# A nanobody against an AtuA-like ferredoxin-fold protein

An arginine on a β-strand is the landmark of this site, offering a binder both a positive charge and a long aliphatic stem. The target is an AtuA-like ferredoxin-fold domain-containing protein from Geobacillus, and the binder is a 114-residue nanobody. Every structure here, and every gain, loss or tie in binding, is a computational estimate rather than a measurement.

Target sequence: MKAKLYDLAHCRAGDKGNTLILSLIPFQEKDYPLLCRAVTPEKVKDHLCDIVKGDIVRYELPNIAALQFVCHHALDGGVTTSLALDPHGKTLSYALLGMEIDISDCV

Starting nanobody: DVQLQESGGGLVQAGGSLRLSCAASGSIDDFNVLGWWRQAPGKEREFVARITSYDYTNLADSVKGRFTISIDSAENTLALQMNRLKPEDTAVYYCFAYDFDEYWGQGTQVTVSS

The predicted pose of the binder on its target:
């Protein structure tokens, strides 16, 4: 069974220099373990490979049931250029939210 | 730089109510997550309530049905309405905000006497 992330979570995009930062927060706290299992740095890299050229490091924020992805060397023109054309980061967050995940393991 | 300031704490008898407020130096609508944590003497800081920018709320089981978290955009504040207070609710209550970084207030003391 597959689902799109936008059905389970919200995402915001920010930057620090050439680094894209994505927060992924499930609408319901109970889905946090599913996101931890399904949304790995490797799968995010595969999904965003046209945008992110460097490593992706995932941080877990269990106190708020959130995942934060630090994406190094995003886009050839840099994250700053992409956010300058889309200052609210809507395009970059929607790119992550279009990712499909397997919810068959959801209890 | 974000600064958070709690108010509304105090001494109240068991069964009573208090309303905590948290003022933010920036726009409160800019945060992904806002919430309240508390720390009782000799215990670790524990989760009480949080609300996201999409108005999804989560409360700790120990406070469900008694506490309500809300955002007042016009006043630029986060609120925690605490009803039917118990002595075990006695703690320092901390305002929390997250927007890629975590921000904490200084805390406000709530004391519930039996």
């Amino acid at each position: 069974m597959k689902a799109k992330l936008y059905d389970l979570a919200h995402c915001r995009a920010g930057d620090k220099g050439n680094t894209l930062i994505l927060s992924l927060i499930p609408f319901q706290e109970k889905d946090y373990p599913l996101l931890c299992r399904a949304v790995t740095p490797e799968k995010v890299k595969d999904h965003l490979c046209d945008i992110v050229k460097g490593d992706i490091v995932r941080y877990e924020l269990p106190n708020i049931a959130a995942l934060q992805f630090v994406c190094h060397h995003a886009l050839d023109g840099g994250v700053t250029t992409s956010l300058a054309l889309d200052p609210h980061g809507k395009t970059l967050s929607y790119a992550l939210l279009g990712m499909e995940i397997d919810i068959s393991d959801c209890v | 730089d974000v600064q958070l300031q709690e108010s509304g704490g105090g001494l109240v008898q068991a069964g009573g109510s208090l309303r905590l407020s948290c003022a933010a130096s920036g726009s409160i609508d800019d945060f992904n997550v806002l919430g309240w944590w508390r720390q009782a003497p000799g215990k670790e800081r524990e989760f009480v309530a949080r609300i996201t920018s999409y108005d999804y709320t989560n409360l700790a089981d120990s406070v469900k049905g008694r506490f309500t978290i809300s955002i007042d955009s016009a006043e630029n504040t986060l609120a925690l309405q605490m009803n039917r207070l118990k002595p075990e609710d006695t703690a320092v209550y901390y305002c929390f905000a997250y927007d890629f970084d975590e921000y904490w207030g200084q805390g406000t003391q709530v004391t519930v006497s039996s």

Numbering is sequential along each chain and follows no antibody scheme. The target's arginine, R12, shares a set of strands with H10, I21, S23, I25 and Q68, bordered by loops carrying F27, N63 and I64. Each trial mutates the working design, the best nanobody so far, and is compared with it.

## Trial 1: D99G

D99, in the nanobody's CDR3, forms a salt bridge with the target's R12. The D99G variant is predicted to be a far weaker binder, and no reliable complex emerges. Glycine removes the charge and may also loosen the loop, so the salt bridge need not be the whole explanation.

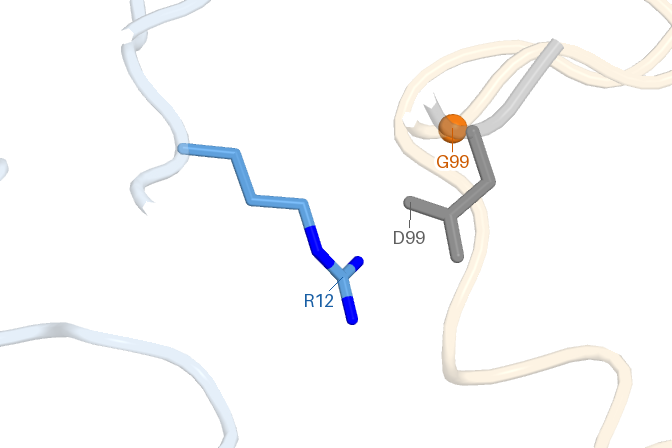
D99G beside the target's R12, with the old side chain in gray, the new one in orange and target residues in blue. In every panel, a dashed line is a polar contact in that particular model; the text counts only contacts that most of the models share.

## Trial 2: E102L

Further along CDR3, E102 hydrogen-bonds to the target's N63. E102L may make the nanobody less potent, according to the prediction. Its placement is uncertain, but leucine cannot form that bond and plausibly suits a polar neighbor poorly.

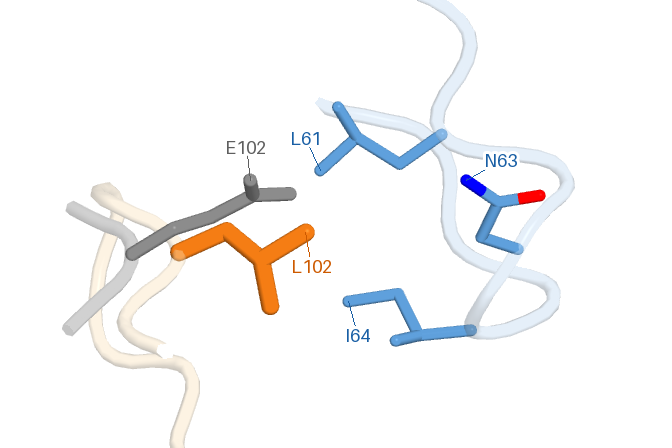
E102L with the target's L61, N63 and I64.

## Trial 3: T52V/N58P/Y98F

In CDR2, T52 rests against the target's H10 and N58 grazes its E29. Y98, in CDR3, lies against the target's S23, L61 and I64 and hydrogen-bonds to Q68. Together the mutations compromise predicted affinity, leaving no dependable pose. Either lost hydroxyl or the constraint of proline could be responsible.

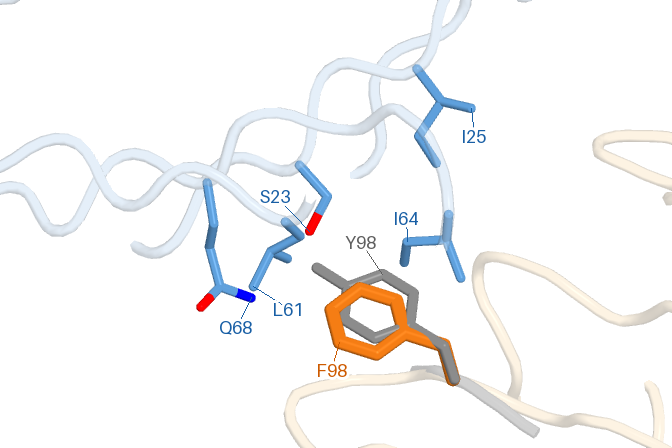
Y98F with the target's S23, I25, L61, I64 and Q68.

## Trial 4: F100A

The CDR3 ring of F100 covers the target's R12, A13, G14, I21 and S23. The alanine variant is a much weaker binder in the model and finds no convincing position. The starting interface seems to lean heavily on that broad contact.

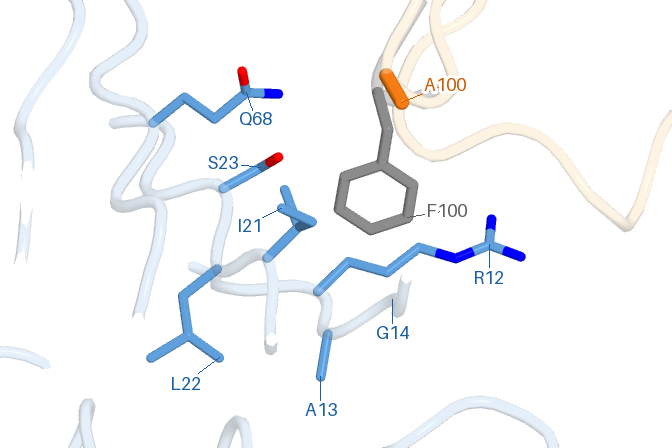
F100A with the target's R12, A13, G14, I21 and S23.

## Trial 5: Y54L/Y98E/D101Y

Y54 in CDR2 touches the target's H10, Y98 sits by its L61 and I64, and D101 just reaches its K16. These mutations are expected to leave the nanobody far less potent, and the docking becomes unreliable. A carboxylate among hydrophobic side chains makes Y98E a suspect, though it is not tested alone.

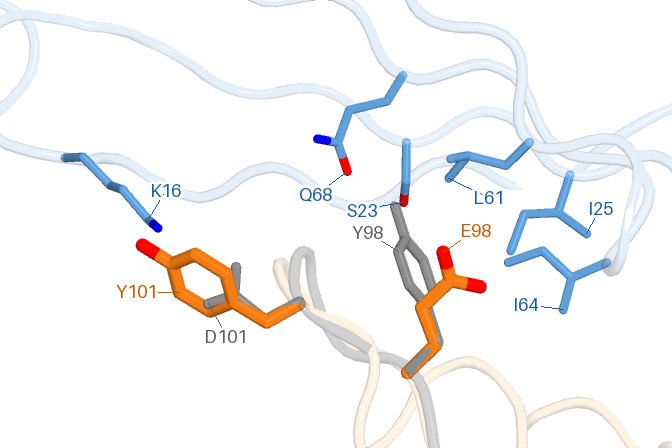
Y98E and D101Y, laid onto the working design's pose, with the target's K16, L61, I64 and Q68.

## Trial 6: F31W/T52F/D99N

F31 in CDR1 brushes the target's R12, T52 meets its H10, and D99 holds the salt bridge to R12. The combination boosts predicted affinity and becomes the working design.

W31 remains marginal and N99 has no steady partner, but F52 spreads across the target's H10, I25 and F27. The nanobody's V33 now reaches I25 and its F47 reaches E29, while its R50 trades a salt bridge with E29 for a hydrogen bond to the P26 backbone. CDR1 loses hydrogen bonds to R12 and S23. Added hydrophobic burial by F52 is an attractive explanation, although no mutation is isolated. Evidently this design can do without the R12 salt bridge.

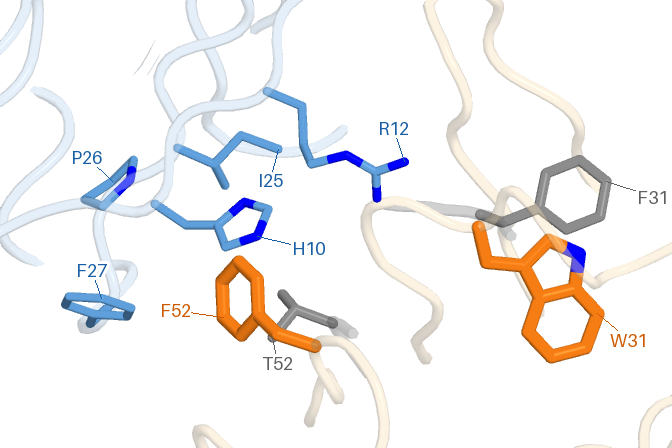
T52F and F31W with the target's H10, R12, I25, P26 and F27.

## Trial 7: Y98F

Y98 now contacts the target's I25 as well as S23, L61 and I64, and still bonds to Q68. The Y98F variant is computed to be a weaker binder. Its ring keeps the same neighbors, but the Q68 bond goes, as does one from the nanobody's N58 to the target's E29 backbone. CDR1 gains bonds to H10, R12 and S23, apparently too little to make up for the hydroxyl in this setting.

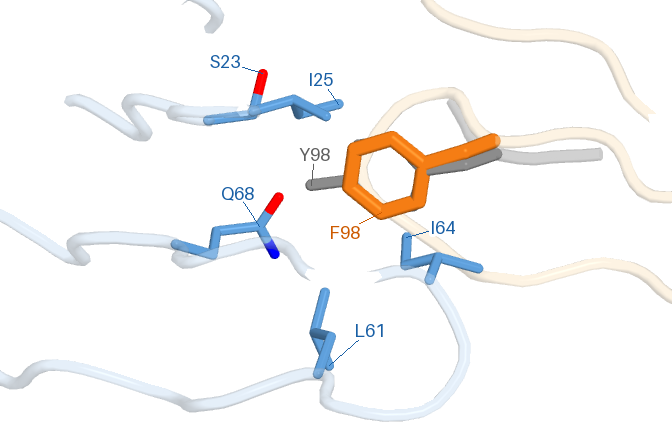
Y98F among the target's S23, I25, L61, I64 and Q68.

## Trial 8: Y56R

Y56, in CDR2, leans on the target's F27. Y56R may render the nanobody more potent, by the model's estimate, and is carried forward. R56 keeps the F27 contact, and the nanobody's N32 gains hydrogen bonds to the target's H10 and S23. Arginine can lie favorably against an aromatic ring, but the contacts do not settle the cause: the same N32 bonds appear with Y98F in trial 7.

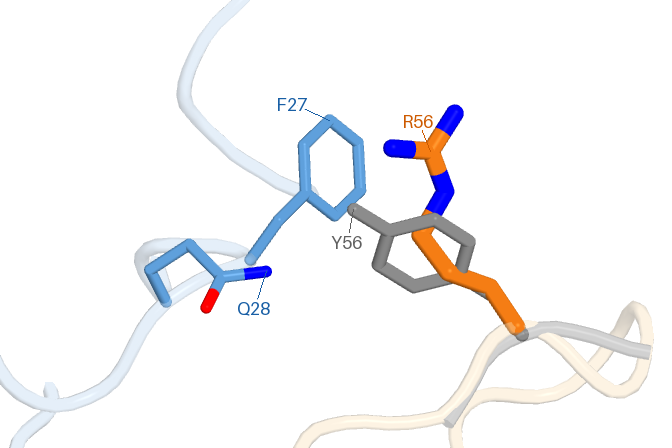
Y56R beside the target's F27 and Q28.

## Trial 9: N32Q

N32, in CDR1, bonds to the target's H10 and S23 and rests against R12. The N32Q mutation raises predicted affinity and joins the working design. Glutamine keeps those interactions, adds a bond to the S23 backbone and fits against H10 and I25. The nanobody's Y98 also gains a bond to S23, and its N99 one to R12. The extra methylene probably lets the amide reach further onto the strands.

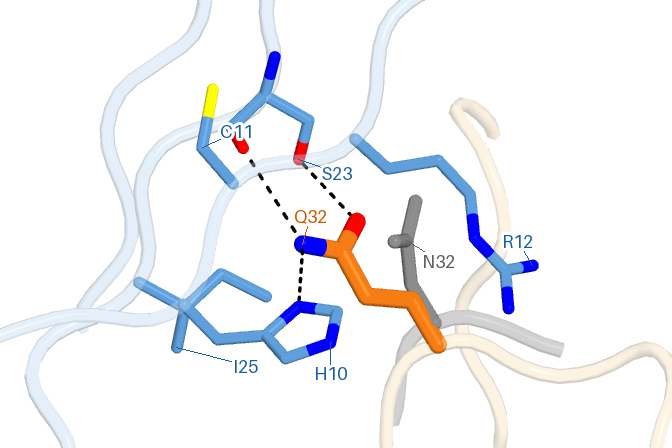
N32Q with the target's H10, C11, R12, S23 and I25.

## Trial 10: Y98F

With R56 and Q32 in place, Y98 hydrogen-bonds to both S23 and Q68 of the target. This time Y98F is predicted to be a roughly equivalent binder, and tyrosine stays. The ring holds its contacts, while the hydroxyl's bonds and one from Q32 to S23 disappear. The revised interface may depend less on that hydroxyl.

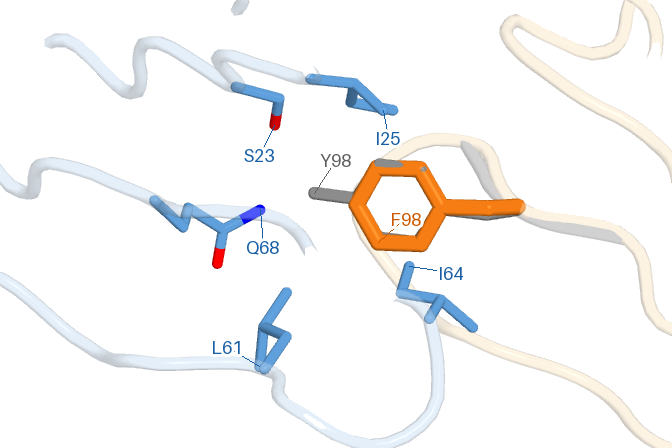
Y98F against the target's S23, I25, L61, I64 and Q68.

## Trial 11: D30K/V33I/Y98M

In CDR1, D30 bonds through its backbone to the target's R12 and V33 touches I25, while Y98 spans S23, I25, L61, I64 and Q68. The trio is expected to make the nanobody far less potent. The nanobody's K30 and I33 preserve the old contacts, but M98 reaches only I64 and Q68, and its W37, R50 and N58 each lose some contact. Methionine likely fills the ring's space poorly, though a new positive charge near R12 could contribute.

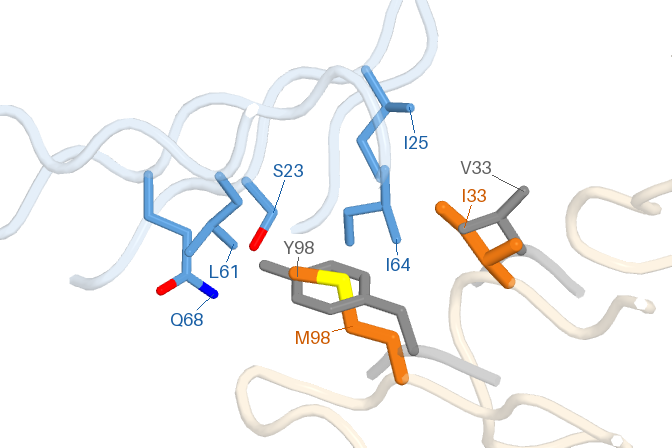
Y98M and V33I with the target's S23, I25, L61, I64 and Q68.

## Trial 12: F96V

F96, at the base of CDR3, sits against the target's I64. F96V spares predicted affinity but is not adopted. Valine hardly reaches I64, framework W104 loses it too, and framework W37 swaps its packing against the target's N63 for a bond to that residue's backbone. Other residues, Y98 among them, probably cover I64 well enough.

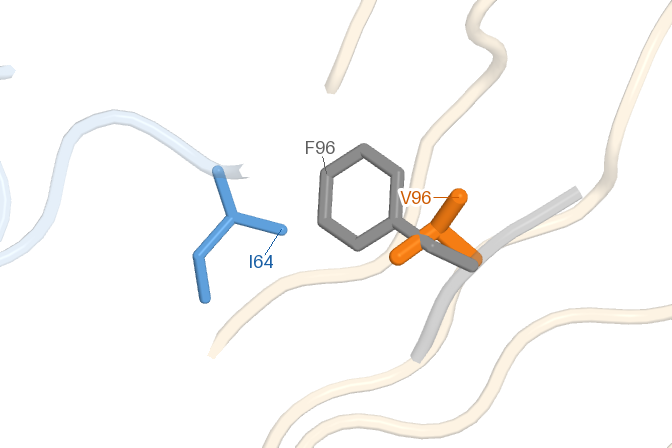
F96V beside the target's I64.

## Trial 13: F100G

F100 still covers the target's strands around R12 and I21, and its backbone now bonds to Q68. The glycine variant is modelled as an about equivalent binder, and phenylalanine stays. The backbone bond survives, while the ring's contacts vanish along with bonds from Q32 to S23 and N99 to R12. Given the cost of alanine in trial 4, the strengthened interface may have made the ring dispensable.

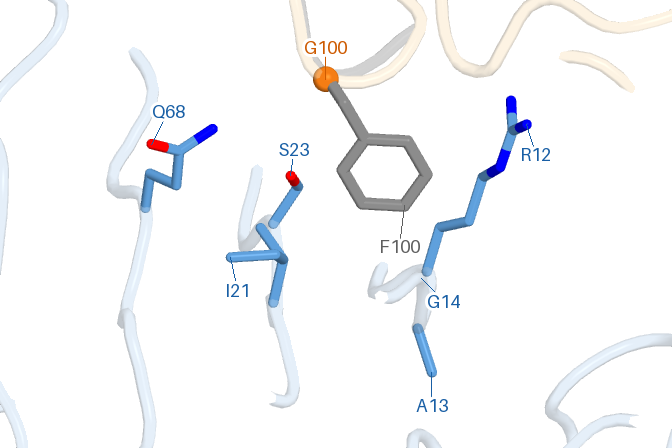
F100G with the target's R12, A13, G14, I21, S23 and Q68.

## Trial 14: Q32L/F100V/E102Q

Q32 bonds to the target's H10 and S23, F100 lies over R12 and I21, and E102 now rests against I64. In the prediction, this set leaves the nanobody less potent. L32 touches R12 and I25 without hydrogen bonds, V100 keeps I21 and the backbone bond to Q68, and Q102 bonds to N63. The nanobody's V33, F47 and R50 lose contacts too. Since glycine is tolerated at 100, the missing amide at 32 is the likelier cause, though unproven.

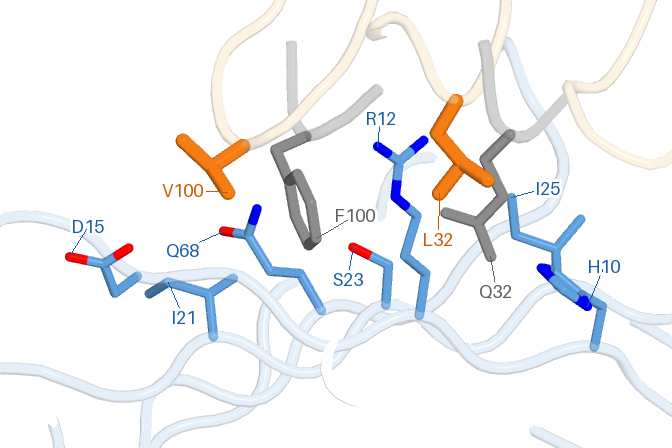
F100V and Q32L with the target's H10, R12, I21, S23, I25 and Q68.

## Trial 15: F52L/F96W/F100I

Here F52 covers the target's H10, I25 and F27, F96 meets I64, and F100 spans R12 to G14, I21 and S23. The mutations lower computed affinity. L52 and W96 keep the same partners, and I100 retains G14, I21 and the Q68 backbone bond. The nanobody gains contacts from D30 to H88 and S53 to H10, but V33 loses I25, and F47 and R50 lose their packing against E29. That suggests a shifted fit, with no single mutation clearly at fault.

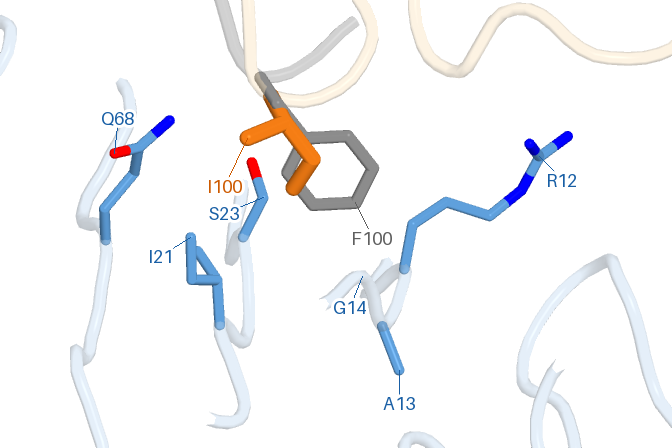
F100I with the target's R12, A13, G14, I21, S23 and Q68.

## Trial 16: W31F/R56Y/N99D

These mutations restore starting residues where W31 skims the target's R12, R56 lies against F27 and N99 bonds to R12. The variant is predicted to be a weaker binder. F31 stays marginal, Y56 keeps F27 and D99 recovers the salt bridge, but the nanobody's N58 loses F27 and Q28, and its R50 no longer lies against E29. Losing R56 may account for this, consistent with trial 8.

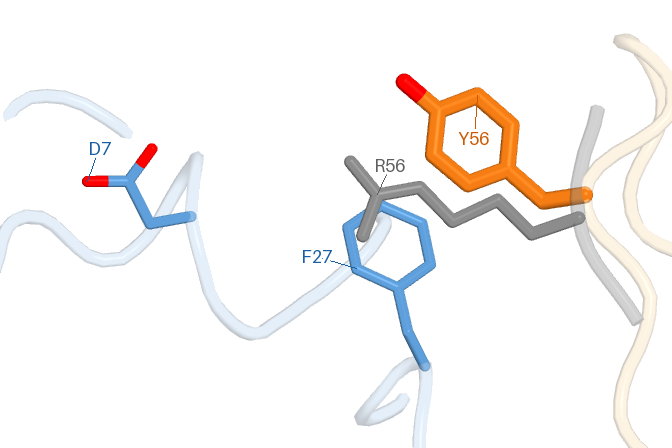
R56Y with the target's D7 and F27.

## Trial 17: F100Y

The F100 ring lies across the target's R12, A13, G14, I21 and S23. F100Y is expected to leave the nanobody about equally potent, and the working design stands. Tyrosine adds bonds to the A13 and G14 backbone, but Q32 loses I25 and its S23 backbone bond, and N99 releases R12. The gains and losses plausibly cancel.

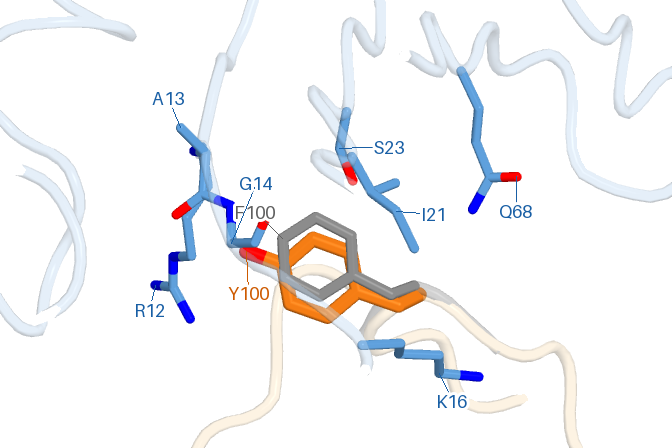
F100Y with the target's R12, A13, G14, I21, S23 and Q68.

## The final design

The best design is the one from trial 9, carrying F31W/N32Q/T52F/Y56R/D99N. It is predicted to bind far better than the start, with moderate confidence in the modelled interface.

Final nanobody: DVQLQESGGGLVQAGGSLRLSCAASGSIDDWQVLGWWRQAPGKEREFVARIFSYDRTNLADSVKGRFTISIDSAENTLALQMNRLKPEDTAVYYCFAYNFDEYWGQGTQVTVSS

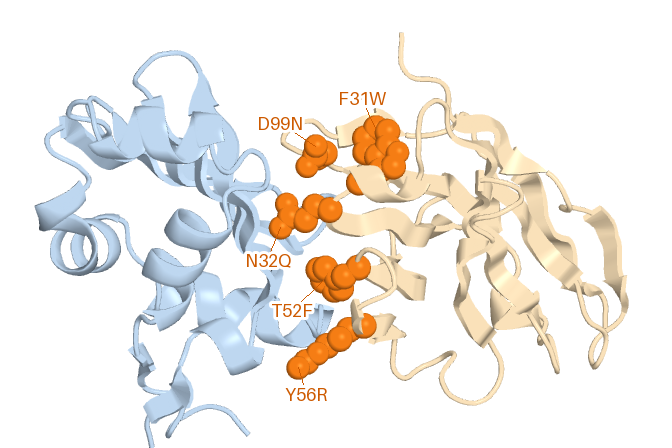
The final complex, with the target in pale blue, the nanobody in pale orange and side chains that differ from the start as orange spheres.

## What the target wants

The predictions favor hydrophobic coverage of the target's I25, F27, L61 and I64, combined with hydrogen bonds to H10 and S23. On the nanobody, that means glutamine at 32, arginine at 56 and an aromatic ring at 98, with tyrosine safer than phenylalanine. Phenylalanine at 52 belongs to the favored combination, although its own contribution is never isolated.

The target's R12 does not appear to need an opposite charge, since the favored designs have asparagine at nanobody position 99. The nanobody's F100 matters greatly at the start but later yields to glycine or tyrosine at no clear cost, and F96 tolerates valine.

The predictions argue against glycine at 99, alanine at 100 and leucine at 102, at least in the starting nanobody. On the less direct evidence of combined mutations, they also disfavor replacing the amide at 32 with leucine, or the ring at 98 with a charged or flexible side chain.